User: What chemical problem does this site on Nocardioides acyl-CoA dehydrogenase pose for an antibody Fv?

Target: MTALPSPHLLDTLGTAVDARLGADHPDRAFTIKLCAEAIGFSWILSRRMPDGHVGRRARTSAALLLELAFPEMRAGVRHQLSVACEIIATGAHVPLTD

Starting design: VH: EVKLVESGGGLVAPGGSLKLSCAASGFTFSSYSMSWVRQTPEKRLEWVAYINNKGDTTYYPDTVKGRFTISRDNAKNTLYLQMSSLKSEDTAIYYCIRRQNNNRYWGQGTTLTVSS VL: DVLMTQTPLSLPVSLGDQASISCRSSQTLDFFFGLIFLEWYLQKPGQSPKLLIYRASNRLSGVPDRFSGSGSGTDFTLKISRVEAEDLGVYYCFQDDKAPNTFGGGTKLEIK

Model: It mixes charge with nonpolar surface. The target's helices present Asp11 and Lys33 near Leu10 and Ile32, while a loop displays Asp24, His25 and Pro26. A binder has to cover the nonpolar parts without stranding the charges. All structures and binding outcomes here are computed, not measured. Numbering is sequential along each chain.

User: With the starting design as the reference, what does heavy-chain Y59L do in CDR-H2?

Model: It is predicted to weaken binding greatly. Tyr59 rests against target Pro26, a pairing that suits aromatic rings. With leucine, no reliable pose emerges.

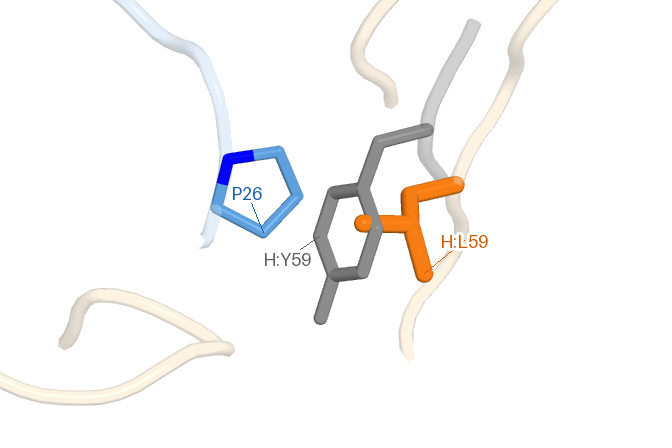
Heavy-chain Y59L beside Pro26, with the old side chain gray, the new one orange and target residues blue. Here and below, any dashes link polar atoms that lie close in one sampled model; the text counts only contacts that most of the models share.

User: And Y54I, in the light-chain framework?

Model: The variant is predicted to bind far worse. Tyr54 hydrogen-bonds to target Asp11, which isoleucine's side chain cannot do, and the modelled placement becomes uncertain.

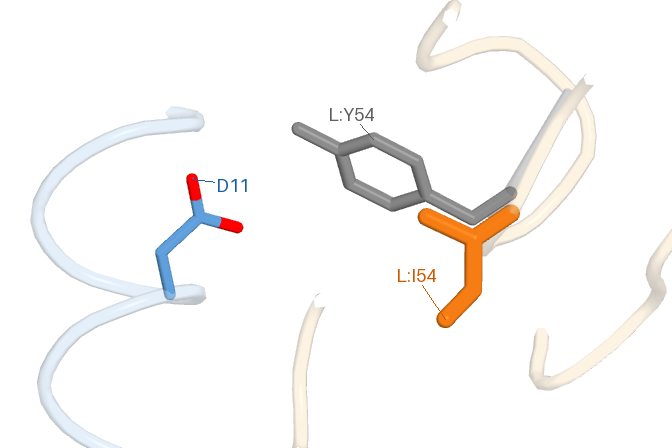
Light-chain Y54I near target Asp11, overlaid on the earlier pose.

User: What about heavy-chain S35G in CDR-H1?

Model: This is expected to reduce affinity sharply. Ser35 only grazes target Asp24, and glycine yields no dependable pose. So faint a contact does not explain the loss.

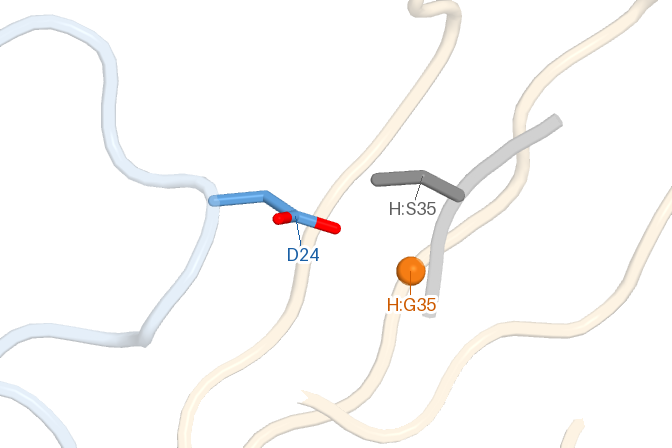
Heavy-chain S35G near target Asp24.

User: How does light-chain Y54N fare?

Model: It is much less likely to bind, by the model, and its pose is unresolved. Asparagine can donate hydrogen bonds, but may be too short to reach target Asp11 as tyrosine does.

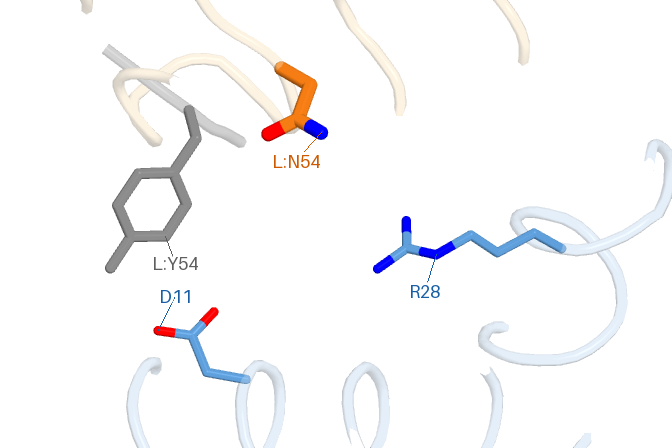
Light-chain Y54N with target Asp11 and Arg28.

User: And heavy-chain N101Y in CDR-H3?

Model: The mutation is predicted to diminish binding severely. Asn101 hydrogen-bonds to target Thr15, while tyrosine leaves the placement in doubt. Its ring may be too bulky against this helix.

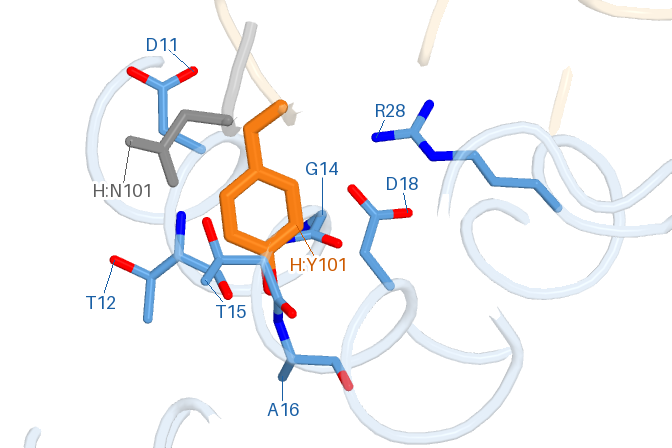
Heavy-chain N101Y near target Asp11, Thr15 and Asp18, overlaid on the earlier pose.

User: What happens with light-chain R55P in CDR-L2?

Model: Binding is predicted to weaken drastically. Arg55 forms a salt bridge with target Asp11, lies against Leu10 and hydrogen-bonds to the Pro7 backbone. Proline offers neither charge nor reach, and gives no trustworthy pose.

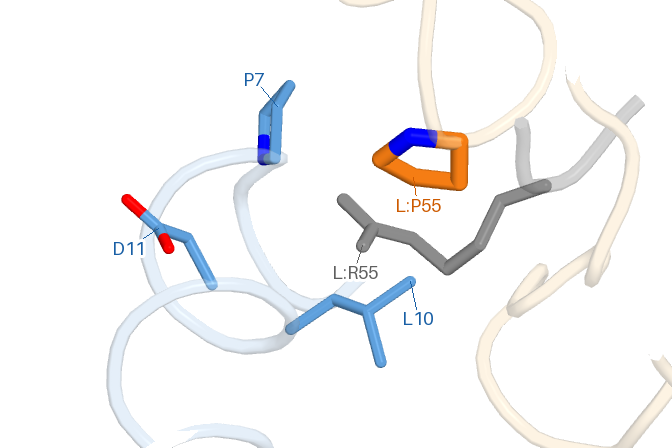
Light-chain R55P with target Pro7, Leu10 and Asp11.

User: And light-chain Y54Q?

Model: It is predicted to bind far worse, again without a settled pose. Neither amide nor isoleucine substitutes for the tyrosine facing target Asp11, suggesting that the ring's shape matters.

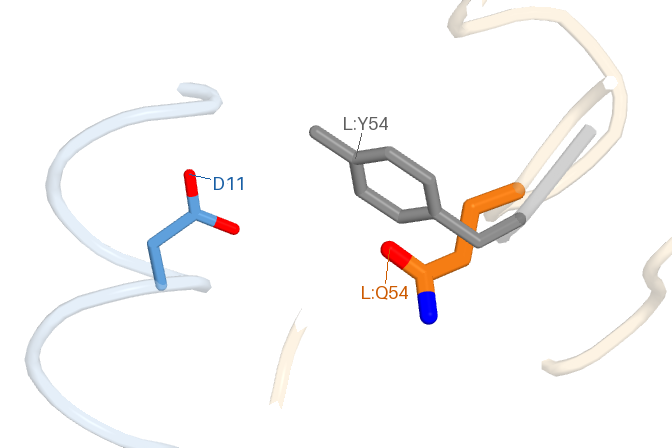
Light-chain Y54Q near target Asp11.

User: What does heavy-chain T57E do in CDR-H2?

Model: It is predicted to strengthen binding, and becomes the reference. Threonine scarcely reaches target His25, whereas the longer glutamate lies against it and forms a hydrogen bond, plausibly explaining the gain. Light-chain Tyr54 loses its bond to target Asp11, so that bond alone seems not to explain the tyrosine's value.

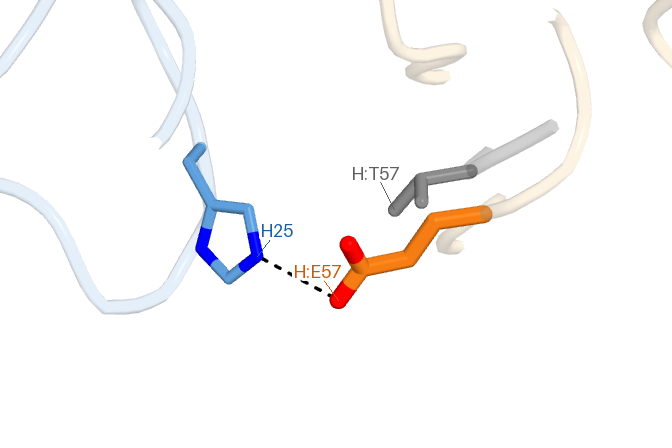
Heavy-chain T57E beside target His25.

User: How about light-chain F37H in CDR-L1?

Model: Affinity is expected to fall steeply. Phe37 covers target Ala29, Ile32 and Lys33, and histidine cannot be placed reliably. A more polar ring probably suits this largely hydrocarbon patch poorly.

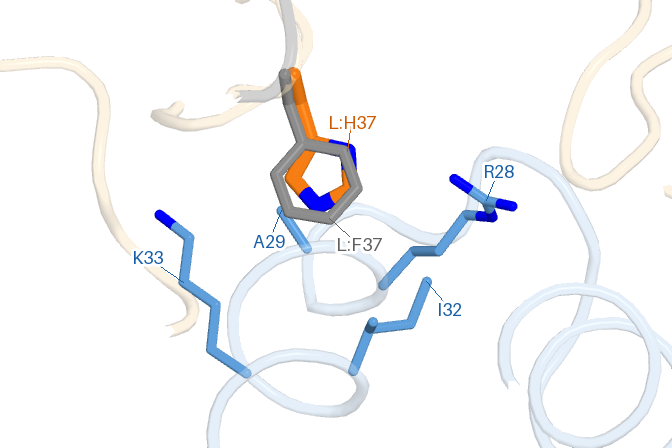
Light-chain F37H near target Ala29, Ile32 and Lys33, overlaid on the earlier pose.

User: And light-chain F33I, in the same loop?

Model: This is predicted to boost binding, and joins T57E in the reference. Phenylalanine spreads over target Leu4, Pro5, Ala36, Glu37 and Gly40, while isoleucine touches Lys33 and Glu37. Neighboring light-chain Phe32 gains contact with target Phe30, so the smaller residue may let the loop sit better against the helix.

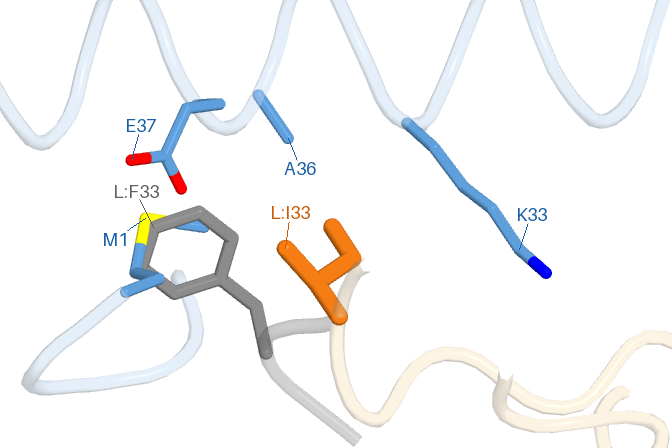
Light-chain F33I near target Lys33, Ala36 and Glu37, with the old binder overlaid on the new pose.

User: What does heavy-chain Y59L do on this reference?

Model: It is again predicted to weaken binding greatly. Leucine still touches target Pro26, but heavy-chain Tyr50 loses that residue, Trp47 loses target Asp24, and Asp56 loses its salt bridge to target Arg74. Hydrogen bonds gained from heavy-chain Ser35 to Asp24 and light-chain Tyr54 to Asp11 do not compensate. Tyr59 may help position the surrounding contacts.

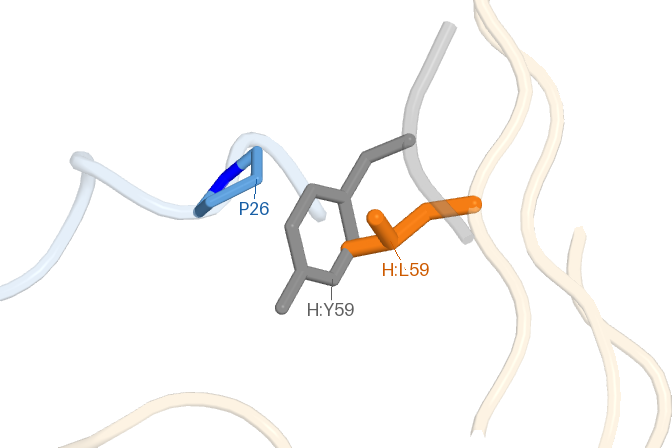
Heavy-chain Y59L beside target Pro26.

User: And light-chain N58S in CDR-L2?

Model: Predicted binding is essentially unchanged, and the reference stays. Neither side chain makes a lasting contact with the target.

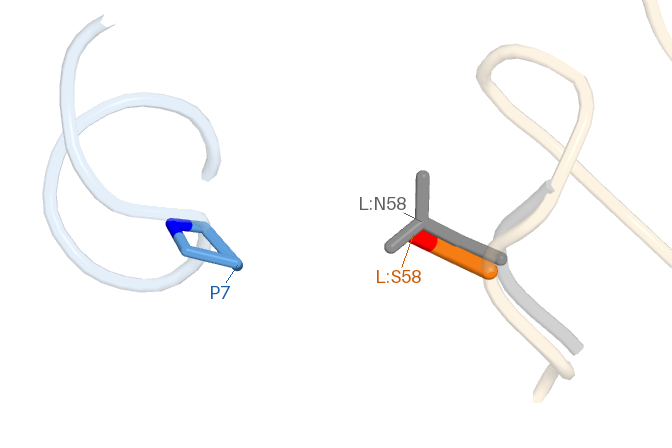
Light-chain N58S with target Pro7.

User: What about heavy-chain Y50S in CDR-H2?

Model: The variant is far less likely to bind, by the model. Tyr50 spans target Asp24, His25 and Pro26, while serine reaches only Asp24, albeit with a hydrogen bond. Heavy-chain Tyr59 takes over His25 from Glu57, and Arg99 gains a bond to the target's Ala23 backbone, but Arg104 loses its salt bridge to Asp24. The broad ring appears to organize this region.

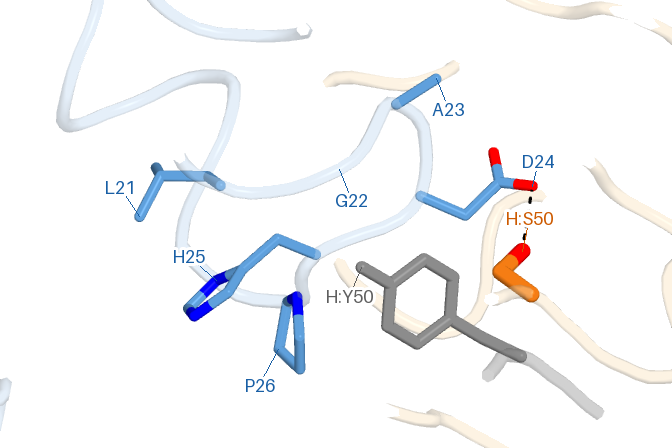
Heavy-chain Y50S beside the target's Leu21 to Pro26 stretch.

User: How does heavy-chain E57N compare?

Model: It is expected to reduce affinity substantially. Glutamate's hydrogen bond and packing with target His25 give way to a glancing contact, as with threonine. Length, negative charge or both probably matter.

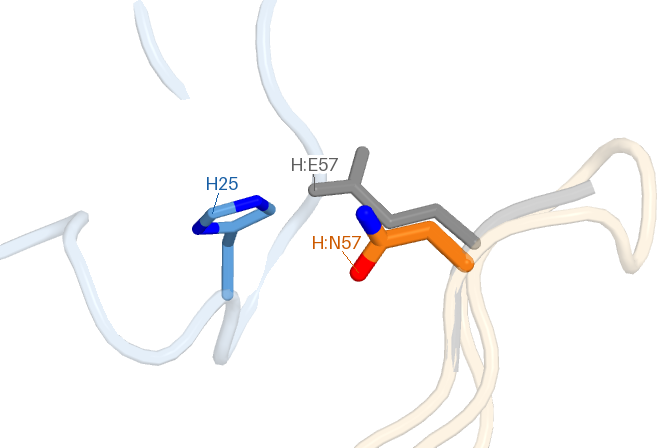
Heavy-chain E57N beside target His25.

User: And light-chain R55K?

Model: It is predicted to bind worse. Lysine keeps the salt bridge to target Asp11 but loses arginine's contact with Leu10. Taken with proline, this suggests the position needs both charge and packing.

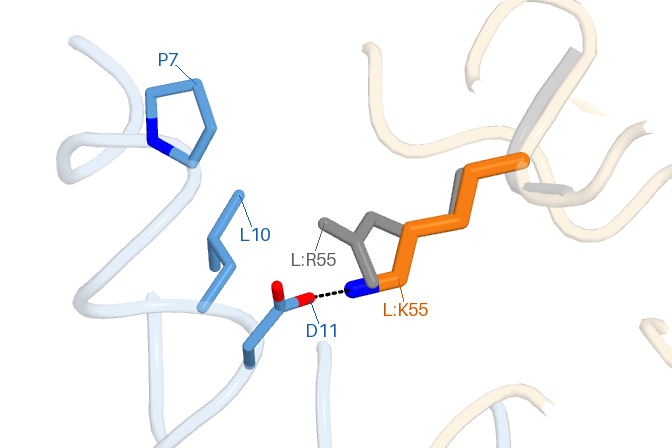
Light-chain R55K with target Pro7, Leu10 and Asp11.

User: What does light-chain L35V do in CDR-L1?

Model: It is expected to enhance affinity, and enters the reference. Valine keeps leucine's contacts with target Leu10 and Lys33, adds Pro5, and hydrogen-bonds to Lys33 through its own backbone. The shorter side chain may allow a closer approach.

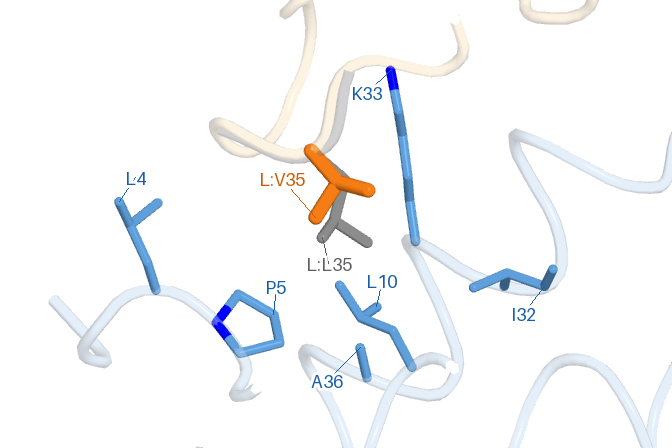
Light-chain L35V near target Pro5, Leu10 and Lys33.

User: Which design is best overall?

Model: The one carrying heavy-chain T57E and light-chain F33I+L35V. It is predicted to bind far better than the start, with a confidently modelled interface.

Final design: VH: EVKLVESGGGLVAPGGSLKLSCAASGFTFSSYSMSWVRQTPEKRLEWVAYINNKGDETYYPDTVKGRFTISRDNAKNTLYLQMSSLKSEDTAIYYCIRRQNNNRYWGQGTTLTVSS VL: DVLMTQTPLSLPVSLGDQASISCRSSQTLDFFIGVIFLEWYLQKPGQSPKLLIYRASNRLSGVPDRFSGSGSGTDFTLKISRVEAEDLGVYYCFQDDKAPNTFGGGTKLEIK

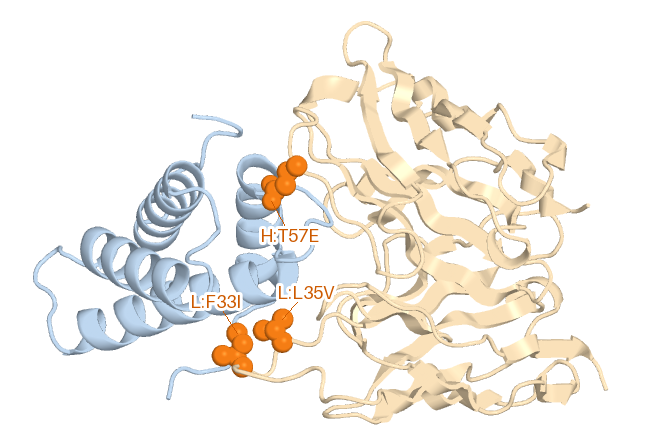
The final complex, with the target pale blue, the binder pale orange and side chains that differ from the start as orange spheres.

User: What does this target want from a binder?

Model: At the target's Asp24 to Pro26 loop, the predictions favor heavy-chain Tyr50 and Tyr59 for aromatic cover and Glu57 to reach His25. Heavy-chain Arg99 and Arg104 pair with Asp24, though no trial tests them.

Along the helices, they favor light-chain Arg55 for target Asp11 and Leu10, a nonpolar ring at light-chain 37, and compact, branched Ile33 and Val35. Target Lys33 is a hub, met by that loop's side chains and backbone and by light-chain Asp97.

They disfavor shrinking the heavy-chain tyrosines or Glu57, making light-chain Phe37 polar, and swapping Arg55 even for lysine. They also favor keeping light-chain Tyr54 and heavy-chain Ser35 and Asn101, although their final contacts do not show why.